Our target was a ferroxidase from the Agaricomycetes fungi, or possibly one domain of it. The site spanned helices, strands and loops, and mixed hydrophobic side chains with polar and charged ones.

This was the target sequence: MSKYHDLADESMDRLLESLEEIVENAEGAEDWEVDYSSGVLTLKVGEHGTYVINKQPPNMQIWLSSPTSGPKRYDYSNDNGGVWFYARDNKSLKNLLEEELKVILGNPVDVQA

The binder was a nanobody, which started as: EVQLVESGGGVVQPGGSLRLSCAASGFTFSSYKMYWYRQAAGIERELIAAINGEDFTYYVDSVKGRFTISRDNSENTMYLQMNSLRAEDTGLYYCARLNELGQLGGLTDDFFSWGQGTLVTVSS

Predicted complex (target, then binder):
Amino acid sequence: MSKYHDLADESMDRLLESLEEIVENAEGAEDWEVDYSSGVLTLKVGEHGTYVINKQPPNMQIWLSSPTSGPKRYDYSNDNGGVWFYARDNKSLKNLLEEELKVILGNPVDVQA
Amino acid sequence: EVQLVESGGGVVQPGGSLRLSCAASGFTFSSYKMYWYRQAAGIERELIAAINGEDFTYYVDSVKGRFTISRDNSENTMYLQMNSLRAEDTGLYYCARLNELGQLGGLTDDFFSWGQGTLVTVSS
């Protein structure tokens, strides 16, 4: 039985739901869009560009392309409390997005992943 | 030195089963993502299945439900149980270990350490 798809799908769903709330409610996000189809999530952040977040099943990872900080490759990590974690920058997917979106919007946001 | 030694290949009739083994040495086996690839004559190697250190698994569609990848970290061995074998499963089956560069990016041949392969022939 593959745990990757169960965990990754749960995480992508939570991510979509929290980003939808940000897009609908956050001041400064009036022209943002989020879409999720076939394992690929896109978050358009106006003039700042587009985040692409997708499942990468052969690597058993979730990949992120940030218009600000470039590509990230997250492995699921029990040792870091059950999060999608990237060892090269020592950050989770949740933390990376919260940090970058806070800079863009000027206010903290809550991202779930 | 990384060493990967496959075994368990052979000749089997369609519908039959084989179990492949990959004995690993020269690295901390439990810390690495491990892969099975296969290569039919005149074709590039193709990914079959993957397993990571937490027993997460991935299968390509053509083998899903028929093949099962597993590992025994106490024996430094990875396995591929192949059931309901078909003629198109014929080929040389390779055990592979993904290195650190592969964990940062793609699954190109240069990012793996490879075994020698074990031949599987499905023929009536």
């Amino acid at each position: 039985m593959s745990k990757y798809h169960d965990l990754a799908d749960e995480s992508m769903d939570r991510l979509l739901e929290s980003l939808e709330e940000i897009v609908e409610n956050a001041e400064g996000a009036e022209d943002w869009e989020v879409d999720y189809s076939s394992g690929v999530l896109t978050l358009k952040v106006g003039e700042h560009g587009t985040y692409v977040i997708n499942k990468q099943p052969p690597n058993m990872q979730i990949w992120l392309s940030s218009p600000t900080s470039g590509p990230k490759r997250y492995d699921y990590s029990n040792d870091n409390g059950g999060v999608w974690f990237y060892a090269r920058d020592n950050k989770s997917l949740k933390n990376l997005l919260e940090e970058e979106l806070k800079v863009i919007l000027g206010n903290p946001v809550d991202v779930q992943a | 030195e990384v060493q990967l030694v496959e075994s368990g290949g052979g000749v089997v009739q369609p519908g039959g089963s084989l179990r492949l083994s990959c004995a690993a040495s020269g690295f901390t086996f439990s810390s690495y993502k491990m892969y099975w690839y296969r290569q039919a004559a005149g074709i590039e190697r193709e990914l079959i299945a993957a397993i990571n250190g937490e027993d997460f698994t991935y299968y390509v569609d053509s083998v899903k439900g028929r093949f099962t990848i597993s590992r025994d970290n106490s024996e430094n061995t990875m396995y591929l149980q192949m059931n309901s074998l078909r003629a198109e499963d014929t080929g040389l089956y390779y055990c592979a270990r993904l290195n650190e560069l592969g964990q940062l990016g793609g699954l190109t041949d240069d990012f793996f350490s490879w075994g020698q392969g074990t031949l599987v022939t499905v023929s009536s």

Residues are numbered sequentially along each chain, with no antibody scheme. All structures and binding effects were computed, and none was tested experimentally. Each trial edited the best design so far, which I'll call the reference.

The first trial changed Asn52 to Tyr and Glu54 to Trp in the binder's CDR2 loop, and the predicted interaction suffered. Asn52 had rested against the target's Met60, and Glu54 had hydrogen-bonded to its Asn78. The variant could not be placed reliably. Two large rings may have crowded the loop, though neither was tested alone. The starting design remained the reference.

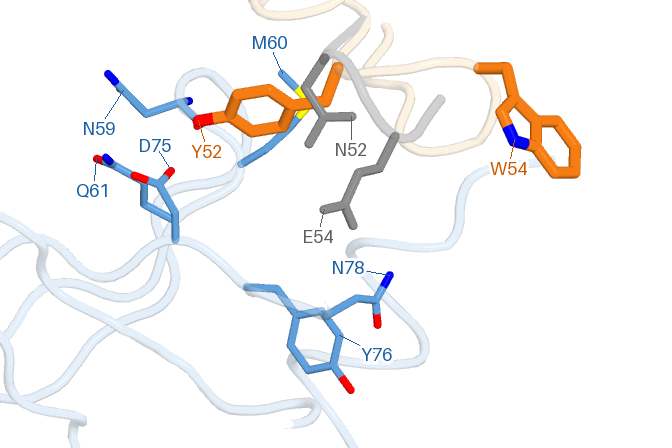
Asn52 to Tyr and Glu54 to Trp are overlaid on the earlier pose, with old side chains gray, new ones orange, and target residues, including Met60 and Asn78, blue. These views use one predicted model apiece and draw its polar contacts as dashes; the description keeps to bonds found in a majority of the models.

Next came Glu100 to Asp and Leu104 to Ser in CDR3, and the binder was now predicted to bind more readily. Neither acid at position 100 made a lasting contact. Ser104 kept the leucine's backbone hydrogen bond to the target's Arg73 but gave up its packing against Arg88. These contacts did not explain the gain, and neither edit could be credited alone. Both entered the reference.

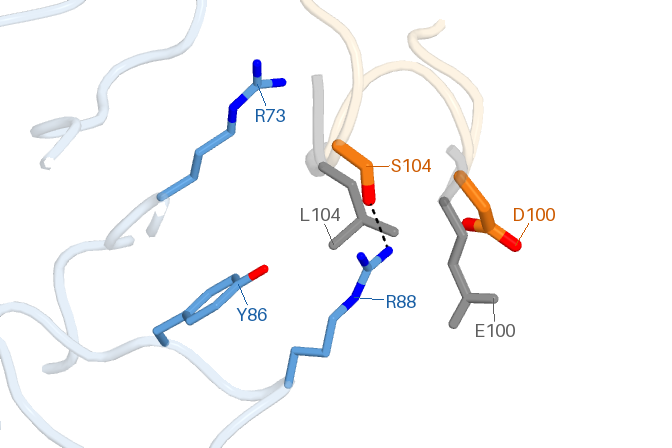
Leu104 to Ser and Glu100 to Asp appear with target residues Arg73, Tyr86 and Arg88.

Changing Tyr58 to Glu in CDR2 and Ser104 back to Leu left a far weaker binder in the model. Tyr58 had lain against the target's Tyr4, His5, Pro57, Pro58 and Met60, while Ser104 had made the backbone bond to Arg73. No dependable pose emerged. Leucine had made that same bond in the starting design, so suspicion fell on the glutamate. Neither edit was kept.

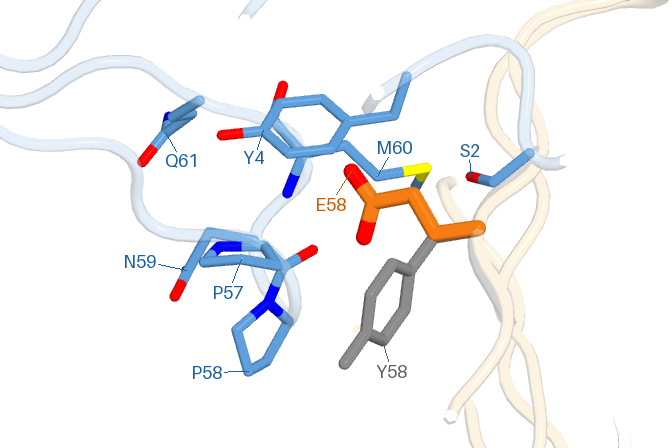
Tyr58 to Glu is laid onto the earlier pose beside target residues Tyr4, Pro57, Pro58 and Met60.

The Tyr58 to Gly variant was expected to be far less able to bind, and the reference stood. Glycine removed the whole side chain that had covered the target's two prolines, and the binder's position became uncertain. Aromatic rings stack well on proline, so lost packing was a likely cause, perhaps compounded by a looser backbone.

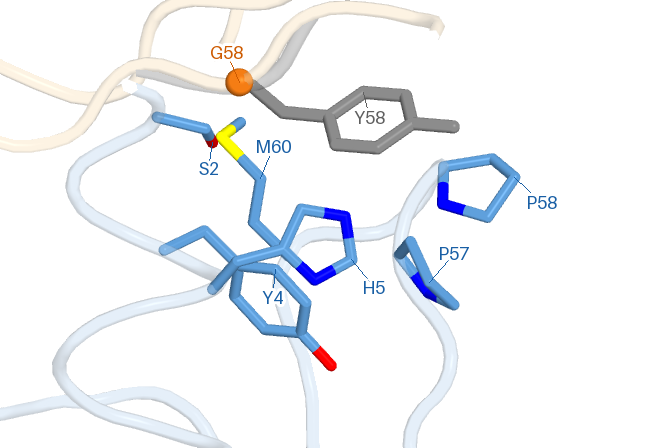
Tyr58 to Gly is shown on the earlier pose with the target's Tyr4, His5, Pro57 and Pro58.

With Glu54 to Ser and Tyr58 to Glu together, the modeled interaction suffered badly, and both edits were dropped. Glu54 had no stable partner in this reference, so it had little to lose at the interface. The missing Tyr58 ring seemed the likelier reason that the complex could not be modeled with confidence.

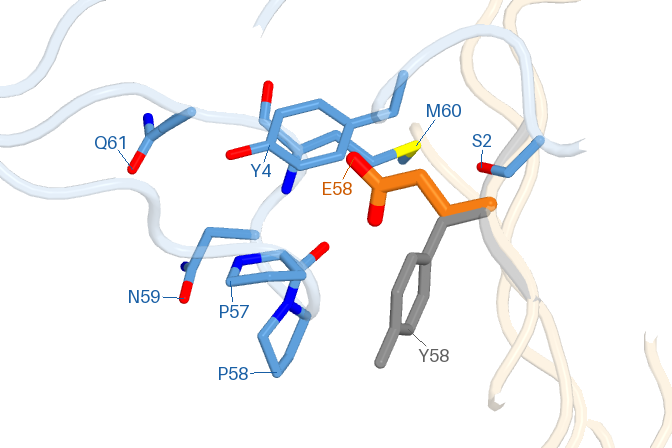
Tyr58 to Glu, from this pair, is superimposed on the earlier pose near target residues Pro57, Pro58 and Met60.

Then came Tyr58 to Glu alone, and the binder was predicted to bind far less readily. Again there was no trustworthy pose, so this edit was sufficient for a large loss without either earlier companion. A carboxylate is costly to take out of water and probably made a poor substitute for a ring on this largely nonpolar patch. The tyrosine stayed.

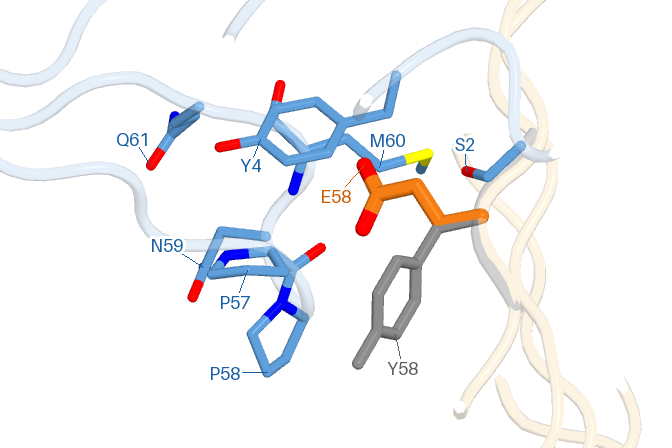
The single edit Tyr58 to Glu sits on the earlier pose among the target's Tyr4, Pro57, Pro58 and Asn59.

Swapping Tyr58 to Ser gave a much weaker predicted binder, which was set aside. Serine offered a hydroxyl without a ring or a charge, and the variant had no clear placement. Together with glycine, it suggested that the target's prolines needed a broad packing surface, and that charge alone had not been the trouble.

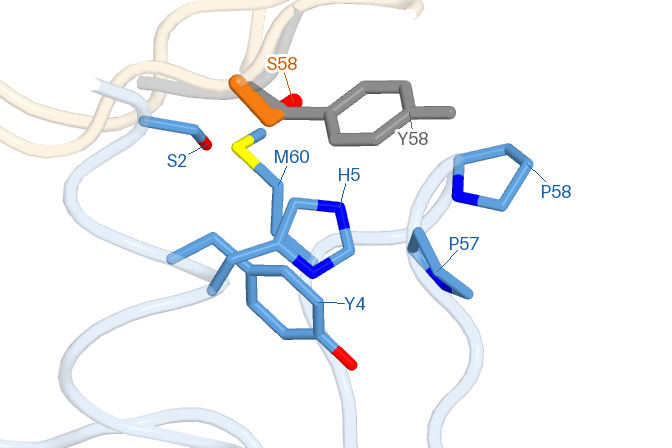
Tyr58 to Ser is overlaid on the earlier pose by target residues Tyr4, Pro57, Pro58 and Met60.

The Leu107 to Phe edit in CDR3 was computed to leave the binder far less able to bind. Leu107 had nestled against the target's Pro58 and Asn59, whereas the variant gave no reliable complex. Phenylalanine is also hydrophobic, but its larger, rigid ring may not have fitted the space. Leucine was retained.

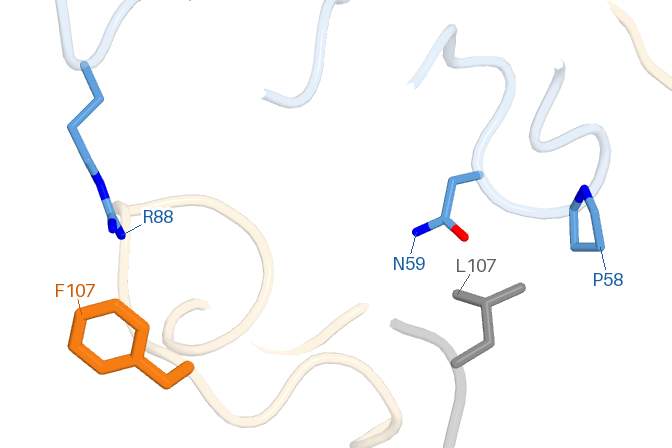
Leu107 to Phe is drawn on the earlier pose with target residues Pro58, Asn59 and Arg88.

With Glu54 to Ile, the predicted interaction benefited greatly. Where glutamate had held no steady contact, isoleucine packed against the target's Tyr76, and a branched hydrocarbon plausibly suited that aromatic surface better than an acid did. The gain came even though the binder's framework residue Leu47 lost contact with the target's Pro58, and Tyr58 with the target's Met60. This variant became the reference.

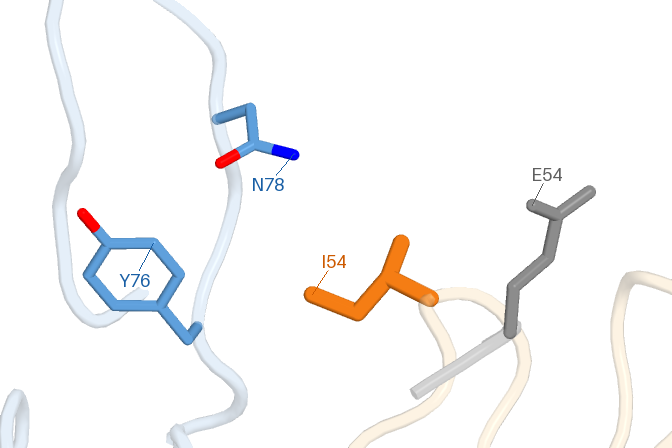
Glu54 to Ile appears beside the target's Tyr76 and Asn78, with the old binder laid onto the new pose.

The next trial changed Asn52 to Gly and Thr57 to Leu in CDR2, and the binder was expected to bind much less readily. Asn52 had leaned on the target's Met60, while Thr57 had only grazed that residue and Ser2. The new pose was uncertain. Lost packing, added flexibility or the leucine's bulk could each have contributed, and both edits were discarded.

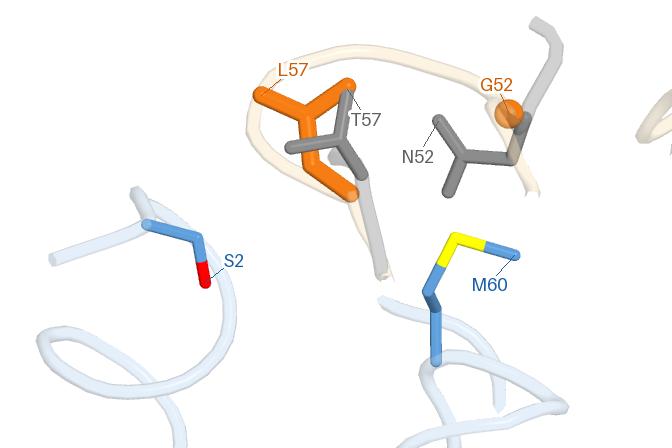
Asn52 to Gly and Thr57 to Leu are placed on the earlier pose near target residues Ser2 and Met60.

Changing Phe111 to Asp in CDR3 made a stronger binder in the model. Neither side chain touched the target consistently, so the effect was presumably indirect, perhaps through the shape of the loop. Elsewhere, the binder's Gln103 gained a hydrogen bond to the target's Arg88, while Ser104 lost its backbone bond to the target's Arg73. Asp111 was carried into the reference.

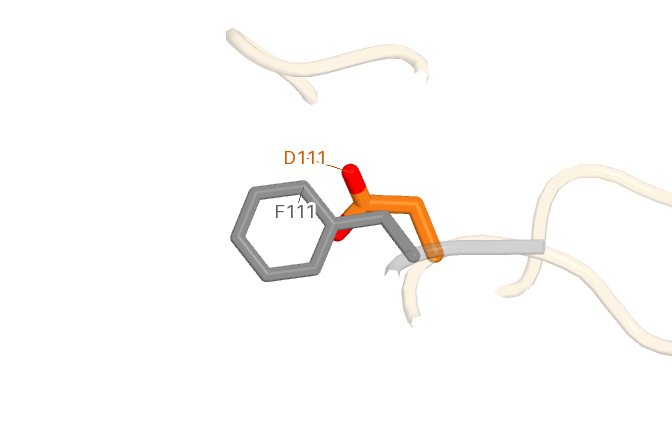
Phe111 to Asp is shown with no target residue close enough to draw.

The variant with Ala50 to Met in CDR2 and Gln103 to Trp in CDR3 was predicted to be far less able to bind. Ala50 had sat against the target's Met60, and Gln103 had both packed against and hydrogen-bonded to its Arg88. Each edit added bulk at an existing contact, and no convincing pose resulted. This trial could not separate their effects, and the reference held.

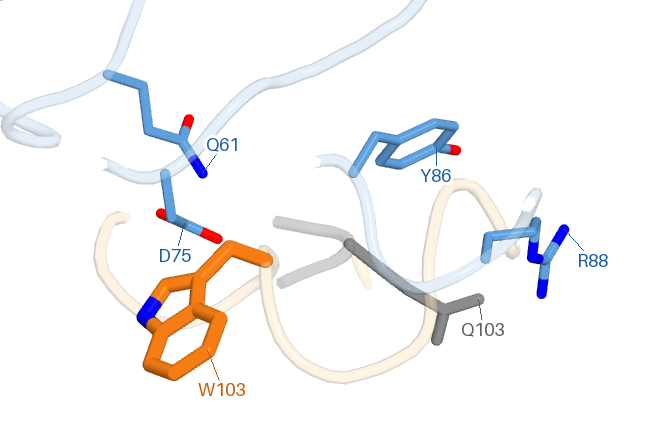
Gln103 to Trp appears with target residues Gln61, Asp75, Tyr86 and Arg88.

With Tyr58 to Asn and Ser104 to Tyr, the computed interaction suffered severely. Tyr58 had still covered the target's Pro57 and Pro58, whereas Ser104 had only brushed its Arg73. The variant could not be positioned with confidence and was dropped. Losing the ring at 58 fitted the earlier pattern, although the new tyrosine might also have contributed.

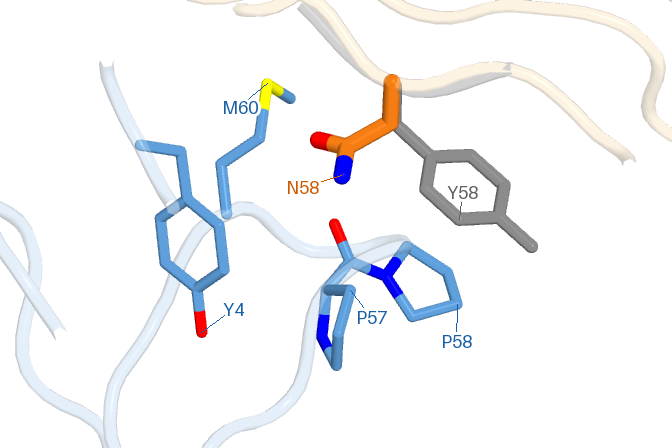
Tyr58 to Asn is overlaid on the earlier pose with the target's Tyr4, Pro57, Pro58 and Met60.

Next was Gly105 to Tyr in CDR3, and the modeled binder bound less readily. Glycine had made glancing contact with the target's Asn59, Trp63 and Arg73, and tyrosine packed against Arg73. That added contact did not explain the loss. Perhaps the loop needed a backbone shape that glycine adopts more easily. Gly105 stayed.

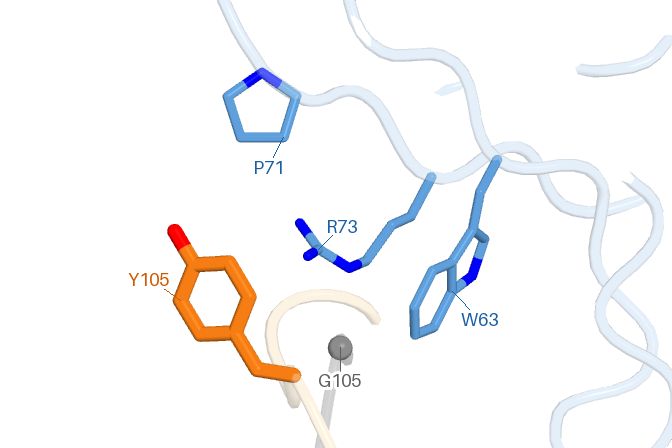
Gly105 to Tyr is seen beside target residues Trp63, Pro71 and Arg73.

Swapping Gly102 to Ala, in the same loop, left a weaker predicted binder. Glycine had lightly touched the target's Gln61 and Arg73. Alanine instead met its Arg88, and the binder's Gln103 lost its hydrogen bond to that arginine. One methyl group may have been enough to disturb the pairing, and the edit was not kept.

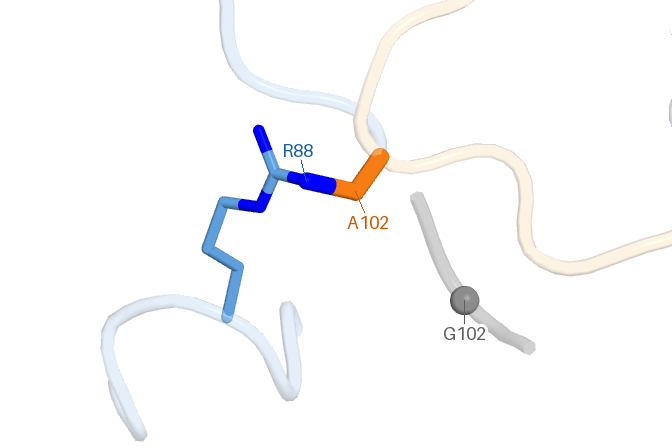
Gly102 to Ala appears by the target's Arg88, with the old binder laid onto the new pose.

Ala50 to Met on its own was expected to leave the binder far less able to bind. Alanine had fitted against the target's Met60, but with methionine there was no credible pose, probably for lack of room. This edit could therefore account for the earlier paired loss, leaving the effect of Trp103 unknown. Alanine remained.

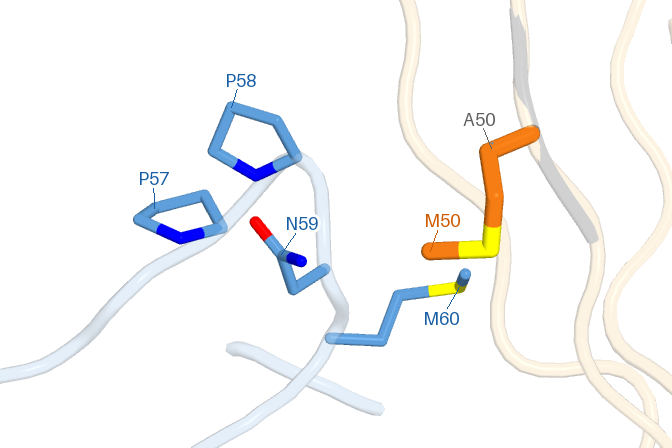
Ala50 to Met is set on the earlier pose with target residues Pro57, Pro58, Asn59 and Met60.

With Tyr58 to Arg and Gly105 to Asp, the predicted interaction suffered heavily. One charge replaced the ring on the target's prolines, and another replaced the glycine near its Arg73. Aspartate can pair with arginine, but the pose was too uncertain to show this. Other edits at each position had already done harm, so either could have mattered, and neither was retained.

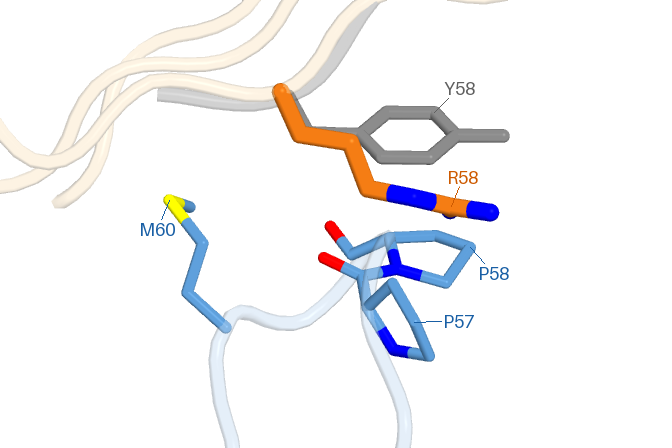
Tyr58 to Arg is superimposed on the earlier pose beside the target's Pro57, Pro58 and Met60.

Then came Tyr35 to Ile in CDR1, and the binder was computed to bind far less readily. Tyr35 had hydrogen-bonded to the backbone of the target's Pro58. Isoleucine has neither the hydroxyl nor the reach for that bond, which may be why no secure placement was found. The reference was unchanged.

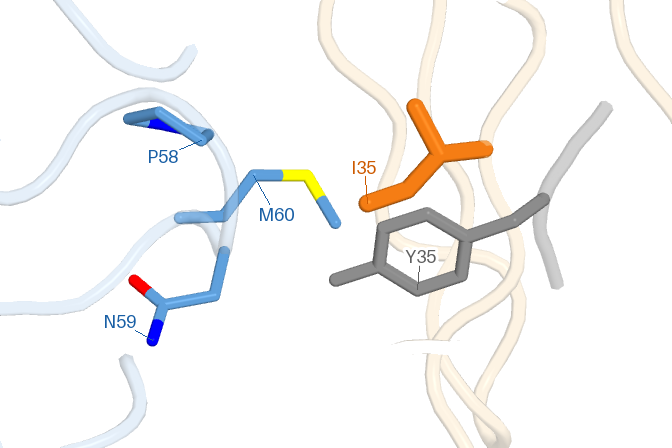
Tyr35 to Ile is shown with target residues Pro58, Asn59 and Met60.

Changing Phe56 to Glu in CDR2 left a far weaker binder in the prediction. Phenylalanine had packed among the target's Lys3, Tyr4, Leu7, Met60 and Tyr76, and glutamate kept only Tyr4 and Leu7. The binder's Thr57 gained a backbone-to-backbone hydrogen bond with the target's Tyr4, while Gln103 lost its bond to the target's Arg88. The new bond apparently could not offset putting an acid in a mostly hydrophobic patch, and the edit was dropped.

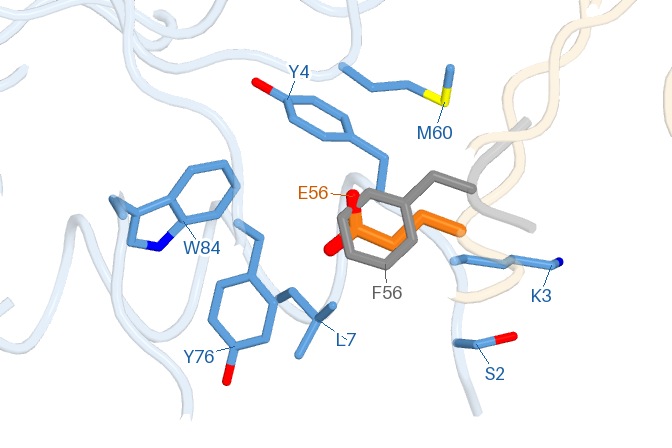
Phe56 to Glu appears among target residues Lys3, Tyr4, Leu7, Met60 and Tyr76.

The best design in the series thus carried Glu54 to Ile, Glu100 to Asp, Leu104 to Ser and Phe111 to Asp. Its predicted binding ranked far above the start, and its interface was modeled with confidence.

This was its sequence: EVQLVESGGGVVQPGGSLRLSCAASGFTFSSYKMYWYRQAAGIERELIAAINGIDFTYYVDSVKGRFTISRDNSENTMYLQMNSLRAEDTGLYYCARLNDLGQSGGLTDDDFSWGQGTLVTVSS

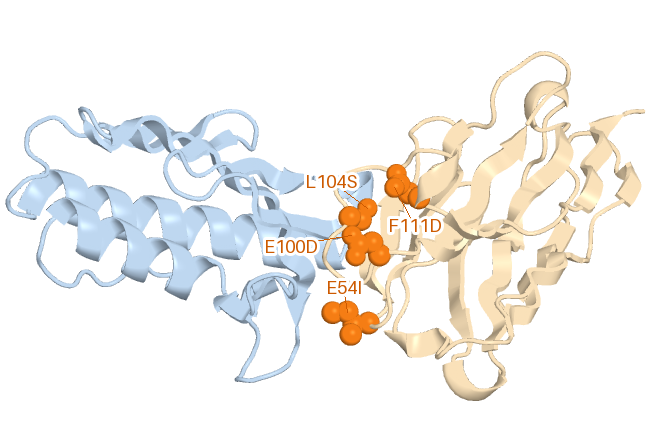
The whole final complex shows the target in pale blue and the binder in pale orange, with side chains that differ from the start as orange spheres.

So what did this target want from a binder? The predictions favored a hydrophobic face on CDR2, with Tyr58 over the target's two prolines, Phe56 in the patch around its Tyr4, Leu7 and Met60, and Ile54 against its Tyr76. They favored a small alanine at binder position 50, and leucine over phenylalanine at 107. Polar contacts accompanied this packing: Tyr35 bonded to the target's Pro58 backbone, Gln103 to its Arg88, and Lys33, which was never varied, to its Asp75 and Asn59 backbone. CDR3 fared better with glycines at 102 and 105, and with aspartate at 111, away from the target. The changes to avoid, by these predictions, were trading the interface's aromatic rings for smaller or charged side chains, and adding bulk where the fit already appeared close.